# Fitting a minibinder to a CopG domain protein

A tyrosine sits in a loop at this binding site, close to helices that carry a phenylalanine, several leucines and a scattering of polar residues. It belongs to a ribbon-helix-helix CopG domain-containing protein from Bacillales, and the sequence used here may be just one domain of that protein.

Target sequence: MNTSLQVRISKDLKERFQQVAKENNKDTSTLIRDWISSYVAKHQKPDEEVAAELYMAGYELQQVLGGREYVSKEFANQLQEYSLTDQKQFSQLVLSTYLDLELTVPSIVSKTYQGFAYSQMFLLGLVGDKPAGFNEKQNRTI

Starting minibinder, 64 residues: SNPTEEEIKEIKKEGREVAKEIARKPKEGKGTEPEVLKQALKDPKIPPAVTFAALLELIRKRRQ

Structure prediction before any mutation:
């Protein structure tokens, strides 16, 4: 559902913003929406329960991918840099991984689209140690 | 098609080619798959996304 946010700025700043956007063939509403979206994606953090679920999902995928022998710390560093550079592409690559391996996608994995901190918790699990409460049978659904 | 889907397809295509090299070198006595994968991570010409896609391809084949 769409809504609005109003902010007060000086007349001079508004006119300069509108003129610069016009000169660069940019829609002002689109620019603002992109800035708001980027701010939220950069700063929003998962709560403790969501973070734990993301870690668990990452760890479960690690086991499928061959464990720490294949998903090494060096690999994680490279993926972490990648997720910072193109967070949405990283999230899509993760989802496509489940599909390519014919795995059920855990519902929590879609939250990697919400922002950097969500993707980082998933990555920490992907290369991390076994989390509390993990056991092999939890990968099965009823 | 949207640009992100096209980018993912290209990443996977390149990943399959890298996976062939990672699988080939152990057959020539040039290390284990994990060791060869680590070398690919050091290659500045191979983006990390491509190396990740290569791992996926290796795992997919192993699961067959």
């Amino acid at each position: 559902m769409n809504t609005s946010l109003q902010v007060r700025i000086s007349k001079d700043l508004k006119e300069r913003f509108q003129q610069v956007a016009k000169e660069n063939n940019k829609d002002t509403s689109t620019l603002i929406r992109d800035w708001i979206s980027s701010y939220v994606a950069k700063h929003q953090k998962p709560d403790e329960e969501v973070a734990a679920e993301l870690y668990m999902a990452g760890y479960e995928l690690q086991q499928v991918l061959g464990g720490r022998e294949y998903v090494s710390k060096e690999f994680a560093n490279q993926l972490q840099e990648y997720s910072l550079t193109d967070q949405k592409q990283f999230s899509q690559l993760v989802l496509s991984t489940y599909l390519d391996l014919e795995l059920t996608v855990p519902s929590i994995v879609s939250k990697t689209y919400q922002g950097f901190a969500y993707s980082q918790m998933f990555l920490l699990g992907l290369v991390g140690d076994k989390p509390a409460g993990f056991n092999e049978k939890q990968n099965r659904t009823i | 098609s949207n640009p992100t889907e096209e980018e993912i397809k290209e990443i996977k295509k390149e990943g399959r080619e890298v996976a062939k090299e990672i699988a080939r070198k152990p057959k020539e006595g040039k290390g284990t798959e994990p060791e060869v994968l680590k070398q690919a991570l050091k290659d500045p010409k191979i983006p990390p996304a491509v190396t990740f896609a290569a791992l996926l391809e290796l795992i997919r084949k192993r699961r067959q």

All structures and binding outcomes here were computed, so experiments might tell a different story.

In the starting model, the binder's first helix lay along the target from Gln89 to Asp100. Its second helix covered that loop tyrosine, Tyr70, and nearby Phe75, while its third met a largely nonpolar surface including Leu65, Phe75, Leu79 and Leu93. Each variant below carried mutations in the binder and was compared with the parent sequence, the best design up to that point.

## Pro34Asn and Leu55Thr

Pro34 in helix 2 rested against the target's Glu69 and Tyr70, and Leu55 in helix 3 touched Tyr70 and Phe75. Replacing both brought a large predicted loss. The variant could not be placed reliably, perhaps because polar side chains covered the aromatic rings poorly, though the two mutations were not tested separately.

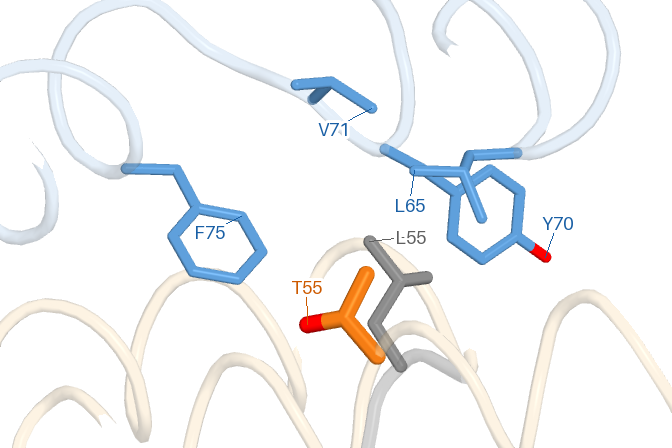
Leu55Thr overlaid on the parent pose, with the old side chain gray, the new one orange and target residues Leu65, Tyr70, Val71 and Phe75 blue. Dashes in these pictures mark polar contacts in a single prediction; the text follows the consensus of the predictions, so the two can differ.

## Ala49Pro

Ala49, near the start of helix 3, touched the target's Tyr82. With proline there, the variant scored above the parent sequence and replaced it. Pro49 kept the contact, and the binder's Thr4 gained one with Gln89. Proline often suits the first turn of a helix and may have steadied this one.

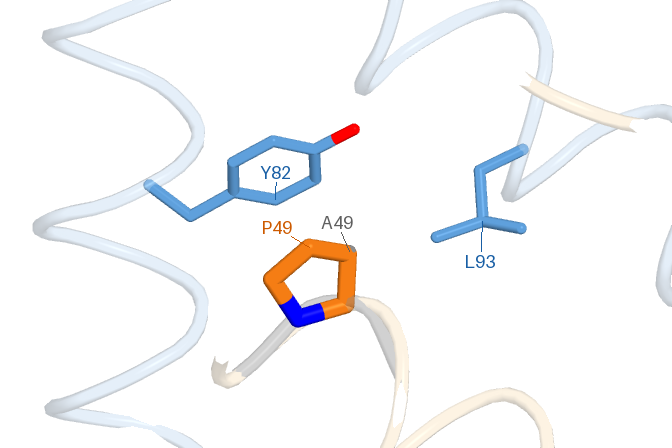
Ala49Pro beside target residues Tyr82 and Leu93.

## Leu41Glu

Leu41 in helix 2 lay against the target's Phe75 and Gln78, with a backbone hydrogen bond to the latter. The glutamate variant was predicted to bind far more weakly. No dependable binding arrangement emerged, probably because burying a negative charge against phenylalanine is costly.

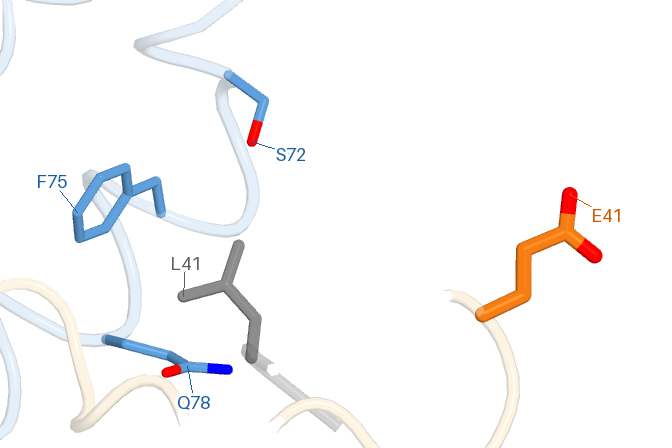
Leu41Glu overlaid on the parent pose, near target residues Ser72, Phe75 and Gln78.

## Lys12Thr and Glu33Trp

Lys12 in helix 1 formed a salt bridge with the target's Asp100 and a hydrogen bond with Ser96. Glu33 in helix 2 leaned on Tyr70 and hydrogen-bonded to it. The double mutant scored far below the parent sequence, and its position on the target was uncertain. Losing either set of polar contacts could have been responsible.

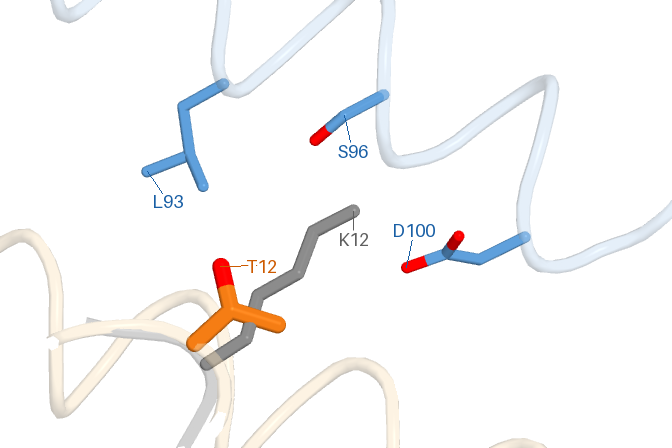
Lys12Thr overlaid on the parent pose, near target residues Leu93, Ser96 and Asp100.

## Ile8Lys and Phe52His

Ile8 in helix 1 touched the target's Gln92 and Leu93, while Phe52 in helix 3 nestled among Phe75, Leu79 and Leu93. Together, the mutations gave a predicted loss.

Lys8 found no lasting partner, and His52 retained only Phe75. The binder shifted, losing its Thr4 contacts and picking up others with the target's Tyr70, Glu74 and Tyr82. These apparently did not make up for the lost nonpolar contact around Leu93, which involved both mutated positions.

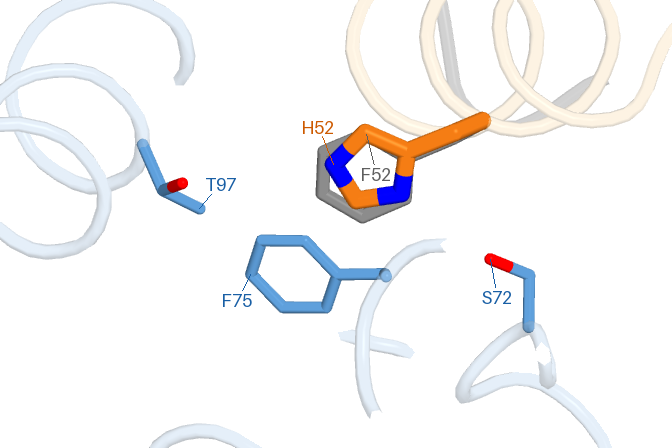
Phe52His near target residues Ser72, Phe75 and Thr97, with the old binder overlaid on the new pose.

## Leu41Glu and Ile59Ala

This variant changed Leu41, beside the target's Phe75 and Gln78, and shortened Ile59 in helix 3, which touched Leu65 and Leu101. The predicted loss was large, and no binding mode could be trusted. Leu41Glu had done similar damage alone, so the result said little about alanine at position 59.

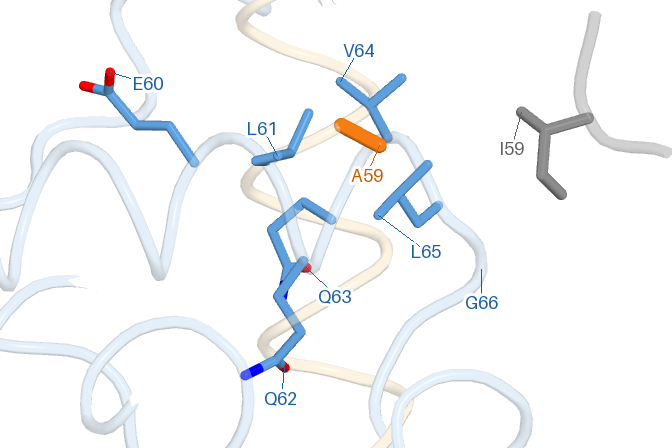
Ile59Ala overlaid on the parent pose, beside the target stretch from Glu60 to Gly66.

## Glu33Pro

Glu33, a hydrogen-bonding partner of the target's Tyr70, was next changed by itself. The proline variant scored far below the parent sequence and had no clear placement. Proline cannot supply that side-chain hydrogen bond, and putting it directly before the binder's Pro34 may also have strained the backbone.

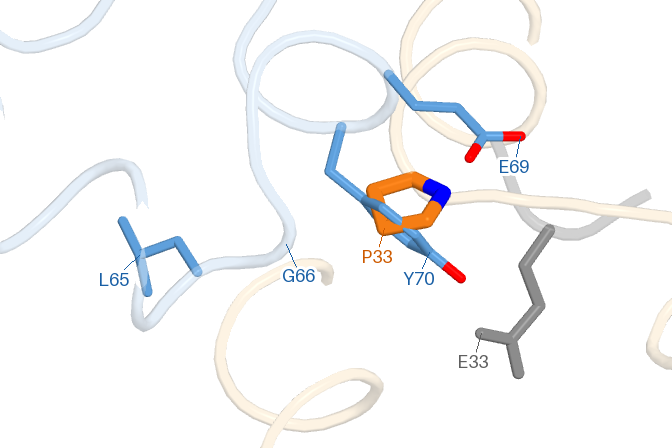
Glu33Pro overlaid on the parent pose, near target residues Leu65, Glu69 and Tyr70.

## Arg60Met

Arg60 in helix 3 only grazed the target's Asp100 and Leu101. With methionine in its place, the binder was predicted to bind more weakly. Met60 settled against Asp100, and the binder's Thr4 lost touch with Gln89. A positive charge may have suited this acidic neighbor even without close contact.

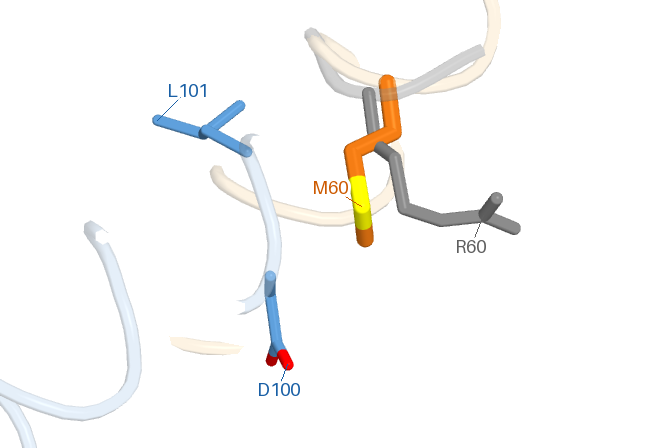
Arg60Met beside target residues Asp100 and Leu101.

## Leu37Ser

Leu37 in helix 2 spanned the target's Tyr70 and Phe75. Swapping it for serine produced a large predicted loss and left the complex poorly defined. Serine was probably too small and polar to cover the rings.

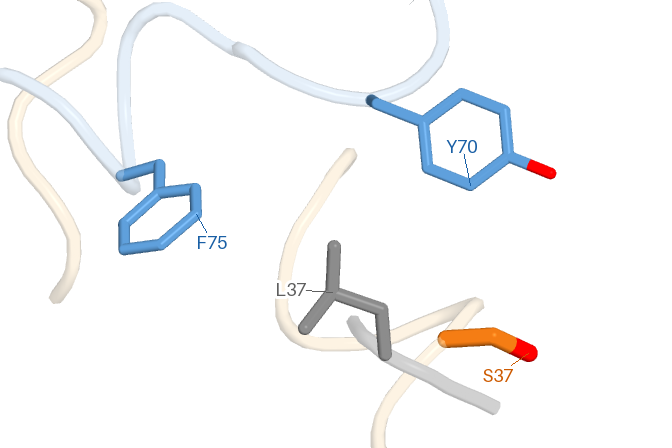
Leu37Ser overlaid on the parent pose, beside target residues Tyr70 and Phe75.

## Lys12Leu and Arg63Met

Lys12 paired with the target's Ser96 and Asp100, whereas Arg63, at the end of helix 3, brushed Val64, Leu101 and Leu103. This variant was predicted to bind far more weakly. Its contacts could not be read reliably. The missing salt bridge was a plausible cause, but both mutations removed a positive charge and either could have mattered.

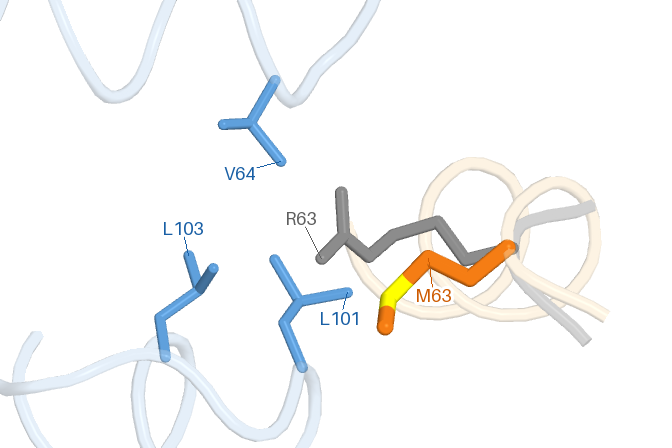
Arg63Met overlaid on the parent pose, near target residues Val64, Leu101 and Leu103.

## Ile59Arg

Ile59 sat against the target's Leu65 and Leu101. Arginine there scored far below the parent sequence, with no convincing fit to the target. A long, charged side chain was likely hard to accommodate in this nonpolar spot.

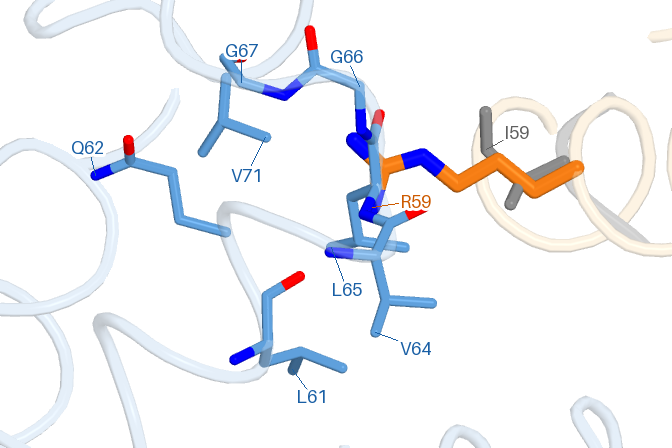
Ile59Arg overlaid on the parent pose, among target residues including Leu61, Val64, Leu65 and Val71.

## Ser1Phe and Ile59Met

Ser1, at the binder's tip, had no regular target partner, while Ile59 contacted Leu65 and Leu101. A large predicted loss followed when both were mutated, and the binding geometry was unresolved. Methionine's extra reach may have fitted poorly, although an effect of the new phenylalanine could not be excluded.

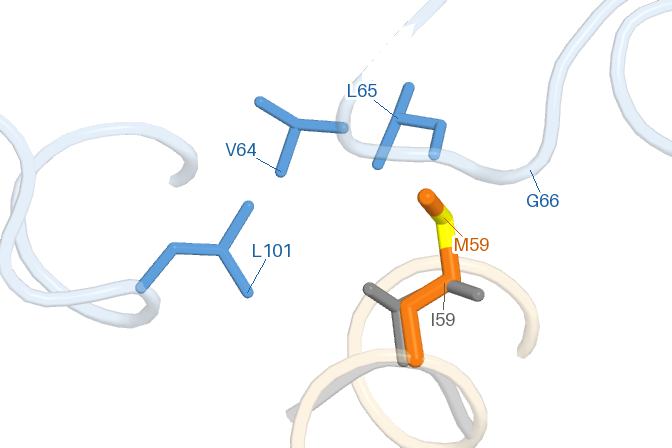
Ile59Met overlaid on the parent pose, near target residues Val64, Leu65, Gly66 and Leu101.

## Glu7Leu and Lys12His

Glu7 in helix 1 hydrogen-bonded to the target's Gln89 but lay near Asp86, another negative charge. Lys12 engaged Ser96 and Asp100. The pair of mutations scored far below the parent sequence and gave no trustworthy interface. Any relief from charge repulsion seemed to be outweighed, perhaps because leucine cannot make the hydrogen bond and a short, mostly neutral histidine replaces lysine poorly.

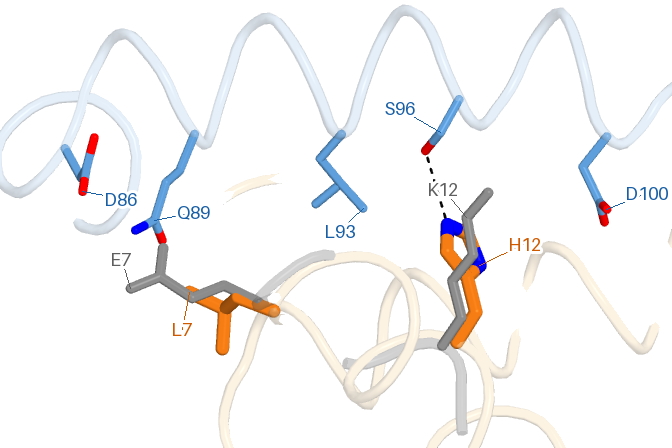
Glu7Leu and Lys12His with target residues Asp86, Gln89, Leu93, Ser96 and Asp100.

## Lys38Arg and Ile59Ala

Lys38 in helix 2 made no sustained contact with the target, and Ile59 touched Leu65 and Leu101. The variant was predicted to bind far more tightly and became the parent sequence.

Arg38 hydrogen-bonded to the backbone of the target's Glu69 and lay against Ser72. Ala59 kept Leu65, whose backbone gained a hydrogen bond from the binder's Arg62. Arginine's reach may have secured the target loop while the smaller alanine let helix 3 settle, but neither mutation could be credited alone.

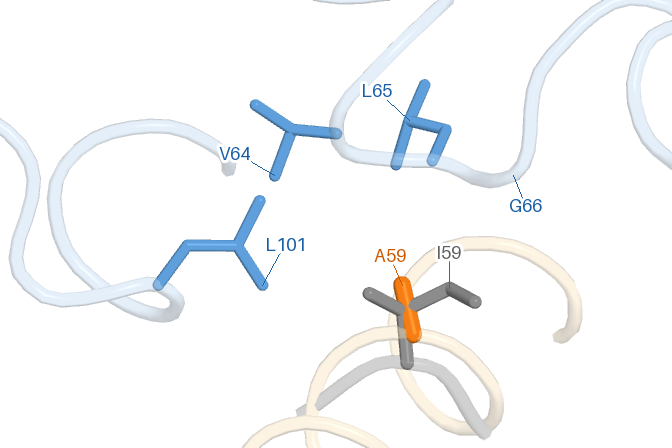
Ile59Ala beside target residues Val64, Leu65, Gly66 and Leu101.

## Pro26Ala and Leu56Val

Pro26 in helix 1 had no stable target contact, while Leu56 in helix 3 met Thr97, Asp100 and Leu101. The result was a predicted gain, and both mutations were carried forward.

Ala26 still had no partner. Val56 kept Thr97 and Leu101 but no longer touched Asp100, and the binder's Leu37 lost contact with Tyr70. These contacts did not readily explain the gain. Alanine may have favored the helix, or valine may have left Asp100 better exposed to water.

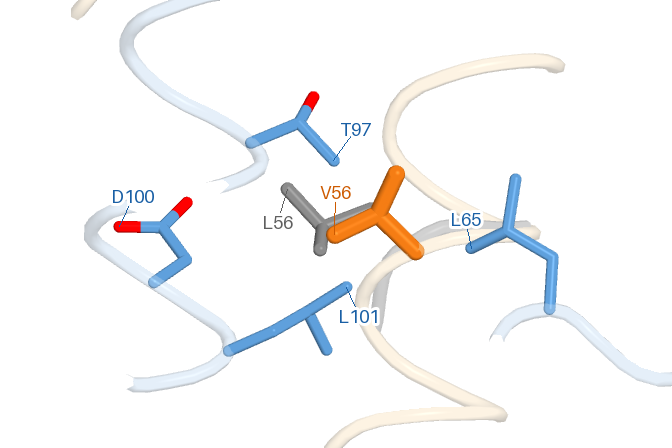
Leu56Val among target residues Leu65, Thr97, Asp100 and Leu101.

## Pro48Ser and Arg63Glu

At opposite ends of helix 3, Pro48 touched the target's Gln78 and Arg63 touched Val64. Changing both caused a large predicted loss, with no well-defined complex. Serine may have loosened the start of the helix, or the charge reversal may have been unwelcome at a site with several acidic residues.

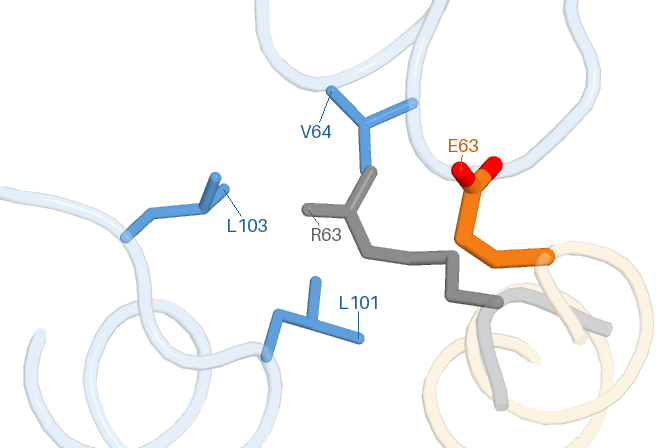
Arg63Glu overlaid on the parent pose, near target residues Val64, Leu101 and Leu103.

## The final design

The best design combined Pro26Ala, Lys38Arg, Ala49Pro, Leu56Val and Ile59Ala. It was predicted to bind far more tightly than the start, with a confidently modelled interface.

Final sequence: SNPTEEEIKEIKKEGREVAKEIARKAKEGKGTEPEVLRQALKDPKIPPPVTFAALVELARKRRQ

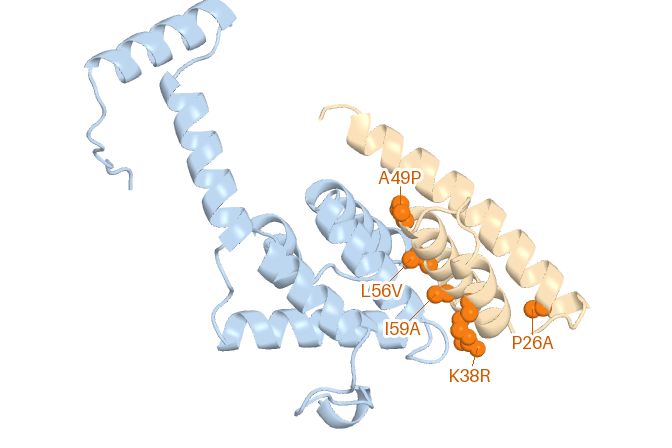
The final complex, with the target pale blue, the binder pale orange and side chains that differ from the start as orange spheres.

## What this target wants

The predictions favored a nonpolar core, with the binder's Leu37, Leu41, Phe52 and Leu55 gathered around the target's Phe75. The evidence was clearest at positions 37 and 41, where a single polar or charged replacement caused a large predicted loss.

Around that core, they favored Glu33 against the target's Tyr70, and Lys12 and Arg60 near its Asp100, although Lys12 was only ever changed alongside another residue. Proline suited position 49, beside the target's Tyr82. Arg38, reaching the target loop, was favored together with a small Ala59 against Leu65, as was the compact Val56 together with Ala26.

The predictions argued against polar side chains in the core, proline at position 33 and a long side chain at 59, particularly arginine. Every variant that removed a positive charge from position 12, 60 or 63 also scored below its parent sequence.